# Tuning a minibinder against a DUF1851 protein

The target is a bacterial DUF1851 domain-containing protein: MTTLADSTDFSKAHKRQRTYKACPPELIAKYRGRLPDVLVNTWEASGFQEFSDGFLWTVNPDELREVAADFPNNFQTEFIDVIFRTAFGDLIVSHKGKLYHLSAVTMRSDSLPDRLEHVLALHFGQKRFLDAIFFLNMFKKGLKRLGAPAEDEVYALVPAPAMGGDITADNLEKAKLRVYLNFLAQLQSKD

The starting binder has 64 residues: SDIEEELNKFLKQGLKVIEKGDKGDEEYEDEVIDDMVDVHAKYYGVDKKEAKKTIKERVKKAKQ

Folding the sequences together gives this model.
């Protein structure tokens, strides 16, 4: 049974990992065959996890669907499965078998490789990709100053970049995940 | 094809990473390309030399 831990690159990049919430059998049954086996197998073996002191999280795909739907995208809401989130509120979305990155820092959406194993090895497994795409260096600075975010928290940029704020660790503050992401989505709708 | 579409997705993300480096930093760019080549070759079962040639050519073309 292949899990996230079987990705050598992912495991090397994310040596600290903890279960923060058990995954009920109903969610396993619901998402088996709909989401990649490596992910559903991990939920079954280890529940929902946080990685690297709250930098990256596996999440219940039902919990952030409506939030992701409010980001600029062409998704059909009922097919939005949010499978990861970052400390900054970035979302990794599975939509009809395709993977996407919704950045909370830049508010841009990008297609990812279709296979989660590739994303684990490259995007989440290589330091240069973690730094450039997911702001790992900024996270490390935030961690030192603010402490790790809780499961309902993010490091918010204040003021938001859409309002002219700089993308810098000095502008990070802890905020509630849903409140911050809803605020960012509302700023984009005026564009 | 599916393989070509996947390669374009790799290239798009790789170019974003390359842009974070200093302009003209060829060593950094080569390291990013090597990361992409390693993953692409592993998961598509293609020869690393061929993958590297293809990816380097496409990065060069995208920068024109």
């Amino acid at each position: 049974m292949t899990t996230l831990a079987d990705s050598t690159d992912f495991s090397k990049a994310h040596k600290r990992q903890r279960t923060y919430k058990a995954c009920p059998p109903e969610l396993i049954a619901k998402y088996r065959g709909r989401l990649p086996d490596v992910l559903v197998n991990t939920w079954e073996a280890s529940g929902f996890q946080e990685f690297s002191d709250g930098f990256l999280w596996t999440v219940n795909p039902d919990e952030l669907r409506e939030v992701a739907a409010d980001f600029p995208n062409n998704f059909q809401t009922e097919f939005i499965d949010v499978i990861f989130r970052t400390a900054f509120g970035d979302l990794i979305v599975s939509h009809k078998g395709k993977l996407y990155h919704l950045s909370a820092v830049t508010m841009r959406s990008d297609s990812l490789p279709d296979r989660l194993e590739h994303v684990l090895a490259l995007h989440f497994g290589q330091k240069r990709f973690l730094d450039a795409i997911f702001f790992l260096n900024m996270f490390k600075k935030g961690l030192k100053r603010l402490g790790a975010p809780a499961e309902d928290e993010v490091y918010a940029l204040v003021p938001a970049p859409a309002m002219g704020g700089d993308i810098t660790a000095d502008n990070l503050e802890k905020a509630k995940l849903r409140v911050y992401l809803n605020f960012l989505a509302q700023l984009q709708s005026k564009d | 094809s599916d393989i070509e579409e996947e390669l374009n997705k790799f290239l798009k993300q790789g170019l974003k990473v390359i842009e974070k480096g200093d302009k003209g930093d060829e060593e950094y760019e080569d390291e990013v390309i090597d990361d992409m080549v390693d993953v692409h070759a592993k998961y598509y079962g293609v020869d690393k030399k061929e993958a590297k040639k293809t990816i380097k050519e496409r990065v060069k073309k995208a920068k024109q």

The site centres on target residues 110 to 133. Binder helix 1 runs from the Leu112–Asp114 loop towards Phe129 and Ile133, while helix 2 covers His118, Ala121, Leu122 and Arg128. Residues numbered above 64 always belong to the target.

All structures and binding changes here are computed, not measured. Each round makes one replacement in the template, the best design so far.

## Round 1: Lys12Arg

Lys12, on helix 1, forms a salt bridge with target Asp110. Does the arginine variant hold on more tightly?

Result: Seemingly not; its predicted grip stays similar, so the template stands. Arginine keeps the bridge and adds a hydrogen bond to Ser111's backbone, apparently worth little.

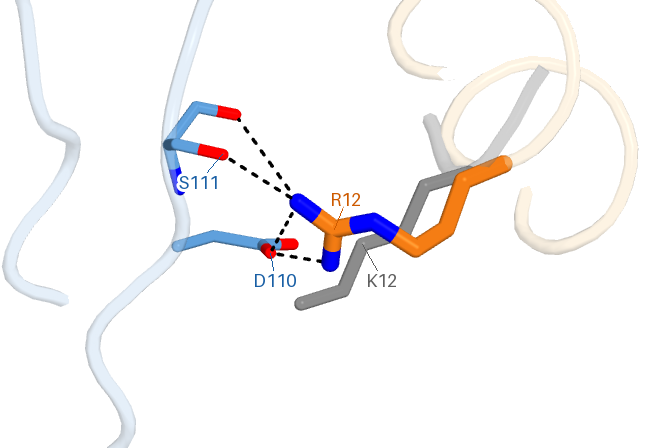
Lys12Arg, with the old side chain gray, the new one orange, and target Asp110 and Ser111 blue. In every panel, a dashed line is a polar contact in that particular model; the text goes by what most predictions agree on, which may be fewer bonds.

## Round 2: Lys9Tyr

On helix 1, Lys9 lies along target Ser111, Leu112 and Pro113, near Lys98, and pairs with Asp114. Does tyrosine weaken binding?

Result: Yes, it is predicted to. No reliable pose emerges, but losing the Asp114 salt bridge is a plausible cause.

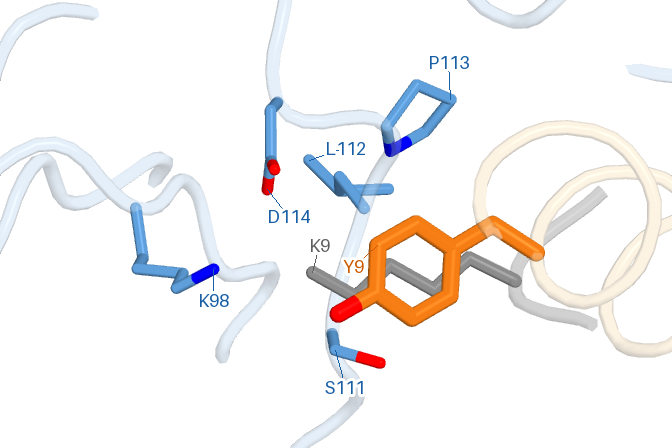
Lys9Tyr beside target Lys98 and Ser111 through Asp114.

## Round 3: Glu5Ala

Glu5, early in helix 1, has no lasting target contact. What is the likely effect of alanine?

Result: Likely no real change in predicted binding, and Glu5 stays. Alanine makes no steady contact either, though binder Gln13 trades its Ile133 contact for a hydrogen bond to Ser111's backbone.

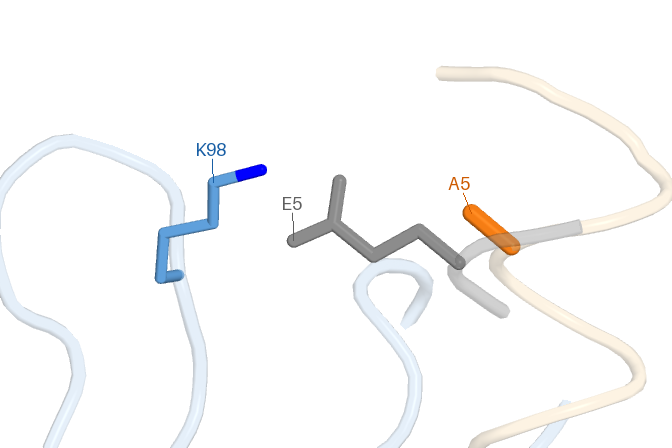
Glu5Ala with target Lys98.

## Round 4: Val39Phe

Val39, on helix 2, rests against target Ala121 and Leu122. Would a phenylalanine variant bind better or worse?

Result: Worse; predicted binding drops sharply. The binder's placement becomes uncertain, and the ring may simply be too large.

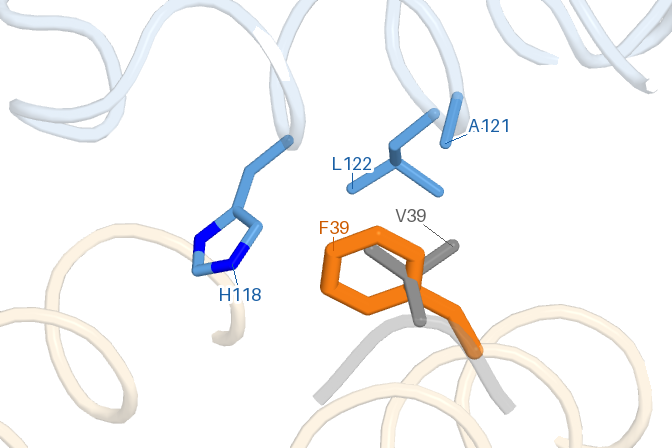
Val39Phe with target His118, Ala121 and Leu122.

## Round 5: Lys12Asp

This replacement reverses the charge of Lys12, a partner of target Asp110. Is binding increased, decreased or unchanged?

Result: Greatly decreased in the prediction, with no dependable pose. Since arginine is tolerated, the likely problem is turning attraction to Asp110 into repulsion.

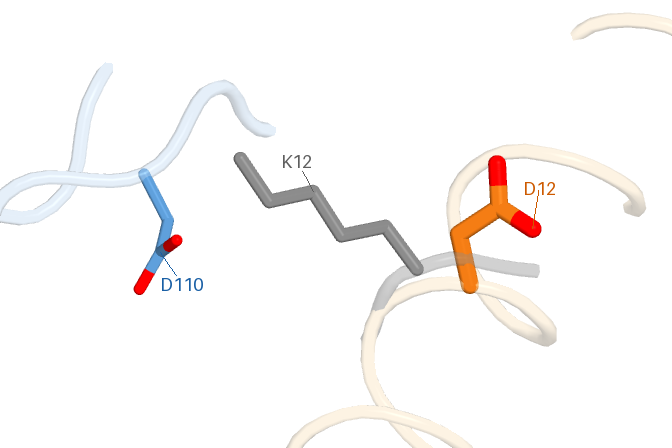
Lys12Asp with target Asp110.

## Round 6: Val32Phe

Val32, on helix 2, touches target Phe129. Does phenylalanine give a tighter hold?

Result: Seemingly not; the modelled grip loosens greatly. The pose is unresolved, though crowding against Phe129 would be a reasonable explanation.

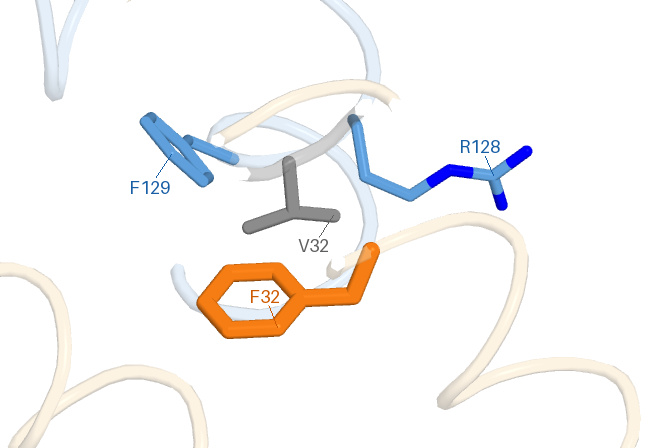
Val32Phe with target Arg128 and Phe129.

## Round 7: Glu5Tyr

The template's Glu5 still lacks a steady partner. Does tyrosine weaken binding?

Result: No, it strengthens predicted binding, and this variant becomes the template. Tyr5 hydrogen-bonds to target Lys98, and binder Lys9 to Leu112's backbone. Gln13 shifts just as it does with Glu5Ala, so the gain probably comes from tyrosine's reach rather than that shift or the lost charge.

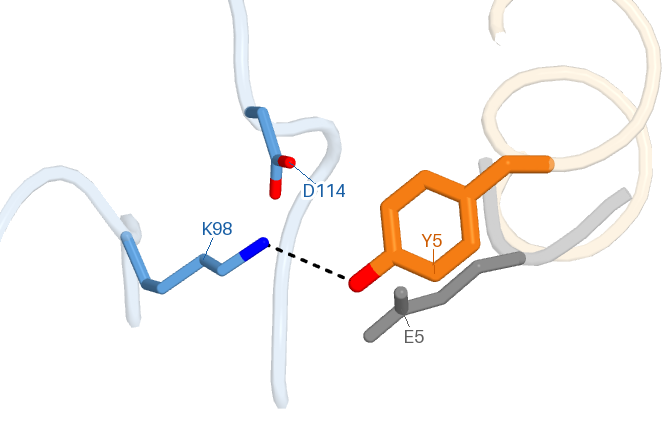
Glu5Tyr with target Lys98 and Asp114.

## Round 8: Val39Leu

Leucine adds one carbon where Val39 meets target Ala121 and Leu122. What is the likely effect?

Result: Likely a large loss in predicted binding, with no trustworthy pose. Even modest extra length seems too much against this target helix.

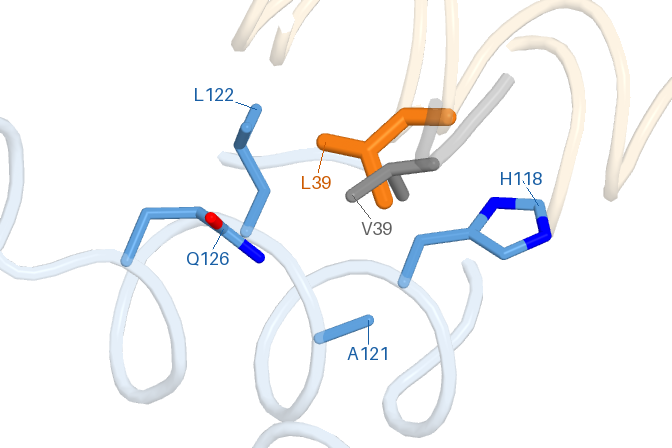
Val39Leu laid onto the earlier design's pose, with target His118, Ala121, Leu122 and Gln126.

## Round 9: Val32Ala

Val32 now contacts both Arg128 and Phe129 on the target. Would the smaller alanine bind better or worse?

Result: Worse; computed binding falls steeply, and the placement is uncertain. Alanine probably leaves a gap where phenylalanine overfills, suggesting a narrow size preference.

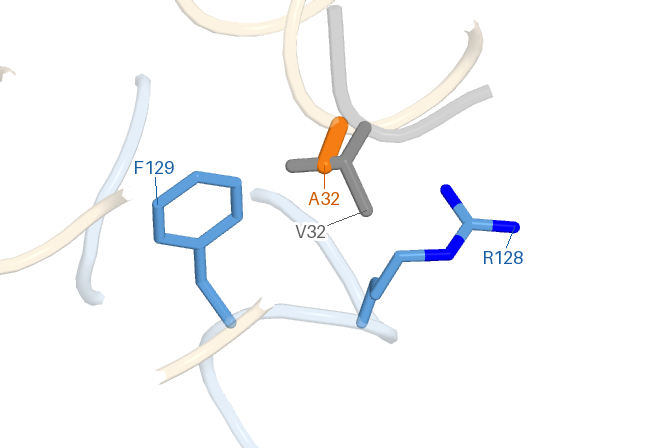
Val32Ala with target Arg128 and Phe129.

## Round 10: Tyr43Phe

Tyr43, on helix 2, leans on target His118 and Ala121. Without its hydroxyl, is binding increased, decreased or unchanged?

Result: Increased, by prediction, and Phe43 joins the template. The ring keeps both contacts and adds Arg115 and Glu117, perhaps settling more easily without a polar tip to accommodate.

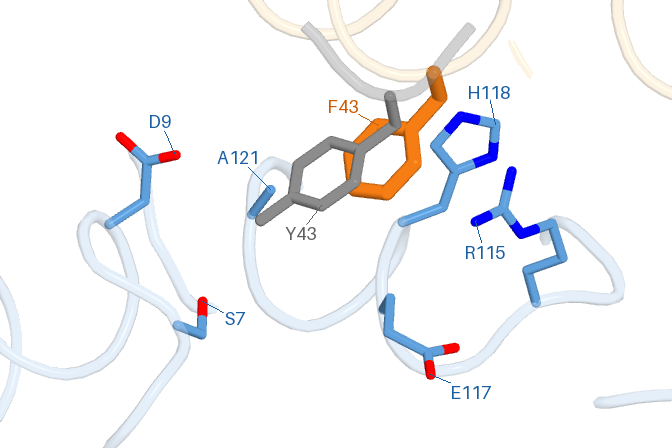
Tyr43Phe with target residues including Arg115, Glu117, His118 and Ala121.

## Round 11: Val39Phe

Val39 still touches target Ala121 and Leu122, now with Phe43 one helical turn away. Does phenylalanine tighten the hold in this setting?

Result: Seemingly not; the predicted grip is far looser. Phe39 adds a His118 contact, but Phe43 loses Glu117, suggesting that the bulk disturbs neighbouring packing.

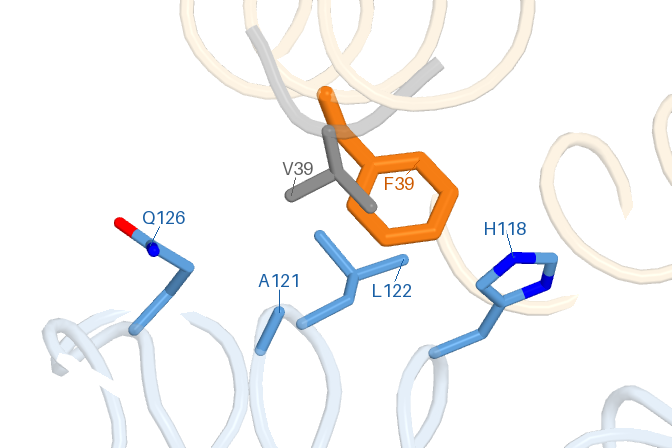
Val39Phe with target His118, Ala121, Leu122 and Gln126.

## Round 12: Gln13Leu

Gln13, on helix 1, hydrogen-bonds to target His123 and the Ser111 backbone. Does leucine weaken binding?

Result: Yes, severely, according to the prediction. The binder adopts a different pose, with Leu13 against Phe129 and Ala132. Leucine cannot make glutamine's hydrogen bonds, and its packing apparently fails to compensate.

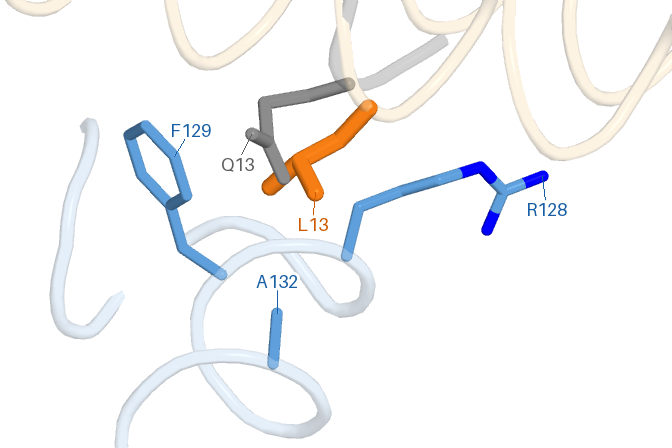
Gln13Leu, with the old binder laid onto the new pose, near target Arg128, Phe129 and Ala132.

## Round 13: Phe43Thr

Phe43 spans target Arg115, Glu117, His118 and Ala121. What is threonine likely to do?

Result: Likely a major loss in modelled binding. Thr43 reaches only His118, and is presumably too short to cover the surface a ring does.

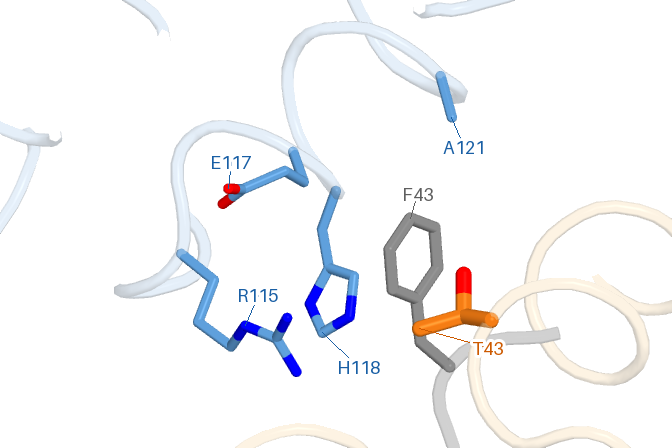
Phe43Thr with target Arg115, Glu117, His118 and Ala121.

## Round 14: Gln13Phe

Gln13 still bonds to target Ser111 and His123. Would a phenylalanine variant bind better or worse?

Result: Better; predicted binding improves, making this the template. Phe13 nestles among Asp110, Leu112, His123, Phe129 and Ile133. Elsewhere on the binder, Lys16 gains Ile133 and Met36 gains Leu122, while Val32 loses Arg128. A broad, flat ring seems to repay the lost hydrogen bonds in a way leucine cannot.

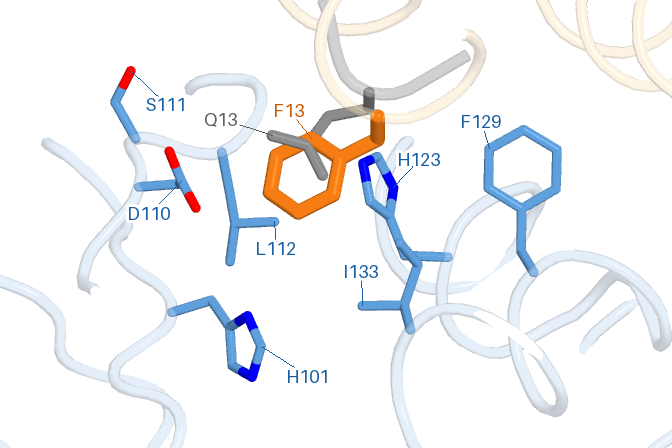
Gln13Phe with target residues including Asp110, Leu112, His123, Phe129 and Ile133.

## Round 15: Phe10Tyr

Phe10, on helix 1, sits against target Pro113, His118 and Leu122. With a hydroxyl added, is binding increased, decreased or unchanged?

Result: Increased in the prediction, so Tyr10 enters the template. It keeps His118 and Leu122 but leaves Pro113. Binder Phe13 gains His101 and Val39 gains His118, while Tyr44 loses His118 and Lys9 its bond to Leu112. These mixed shifts do not clearly explain the gain.

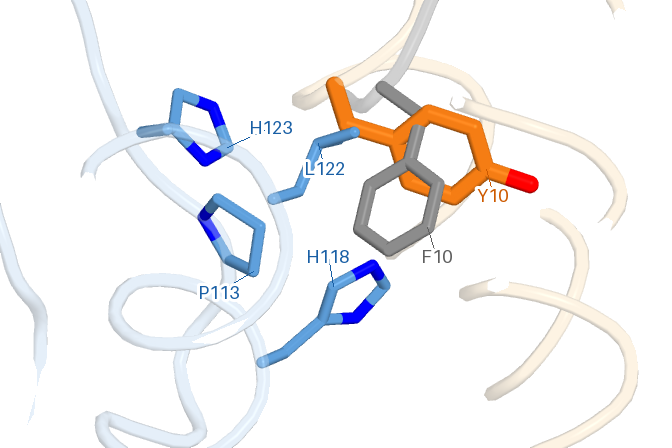
Phe10Tyr with target Pro113, His118, Leu122 and His123.

## Round 16: Tyr10His

Tyr10 contacts target His118 and Leu122. Does histidine hold on more tightly?

Result: Seemingly not; the computed grip loosens drastically. His10 touches Pro113 and Leu122 but misses His118, and the neighbouring shifts of round 15 reverse. The smaller, more polar ring probably fills this spot less well than phenylalanine or tyrosine.

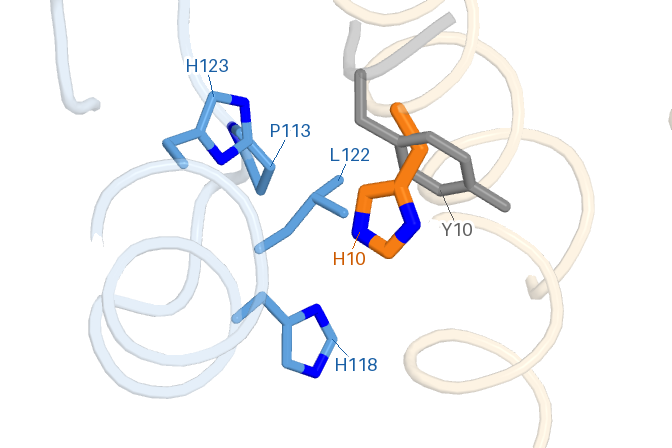
Tyr10His with target Pro113, His118, Leu122 and His123.

## Round 17: Tyr28Thr

Tyr28, on helix 2, lies against target Arg128. Does threonine weaken binding?

Result: Yes, predicted binding is much weaker. Thr28 has no stable target contact, although binder Tyr10 regains Pro113 and Lys20 bonds to Ala132's backbone. Aromatic rings pair well with arginine's flat, charged end, and that may be what is lost.

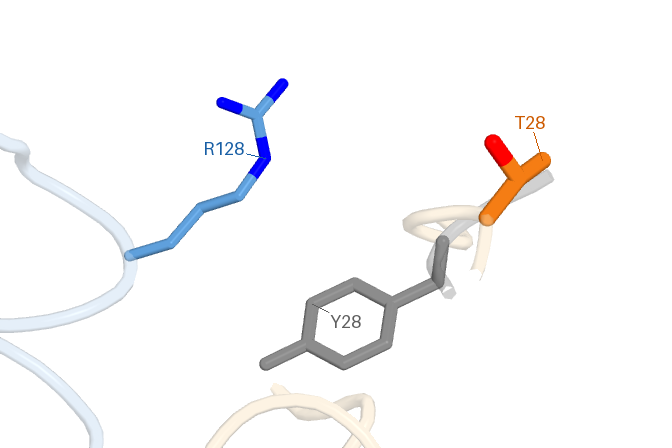
Tyr28Thr with target Arg128.

## The final design

The best design is Glu5Tyr/Phe10Tyr/Gln13Phe/Tyr43Phe: SDIEYELNKYLKFGLKVIEKGDKGDEEYEDEVIDDMVDVHAKFYGVDKKEAKKTIKERVKKAKQ

It is predicted to bind far better than the starting binder. Its interface is modelled with confidence and includes a salt bridge from binder Lys42 to target Asp9.

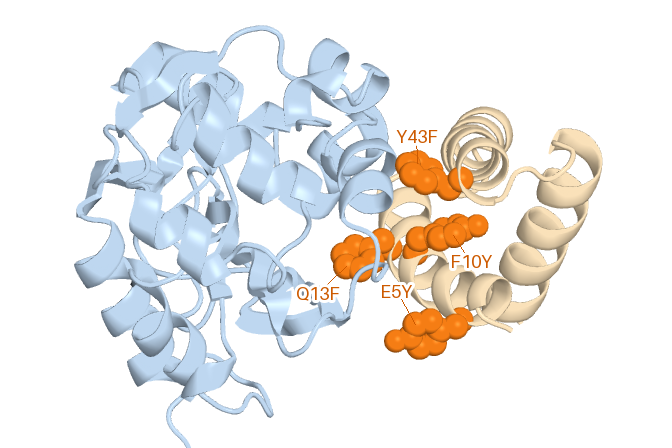
The final complex, with the target pale blue, the binder pale orange and the replaced side chains as orange spheres.

## What this target wants

The predictions favor aromatic rings at several binder positions: Tyr10 against His118 and Leu122, Phe13 among Leu112, His123 and Ile133, Tyr28 on Arg128, and Phe43 over His118 and Ala121. Positions 32 and 39 do best with compact valines.

Around this core, they favor Tyr5 reaching Lys98, Lys9 pairing with Asp114, and lysine or arginine at position 12. In the final model it is Lys16 that bridges to Asp110, while Glu31 and Asp35 pair with Arg128; those three binder positions are untested.

The predictions argue against larger residues at 39, alanine or phenylalanine at 32, an acid at 12, tyrosine at 9, histidine at 10, leucine at 13, and threonine in place of the rings at 28 and 43.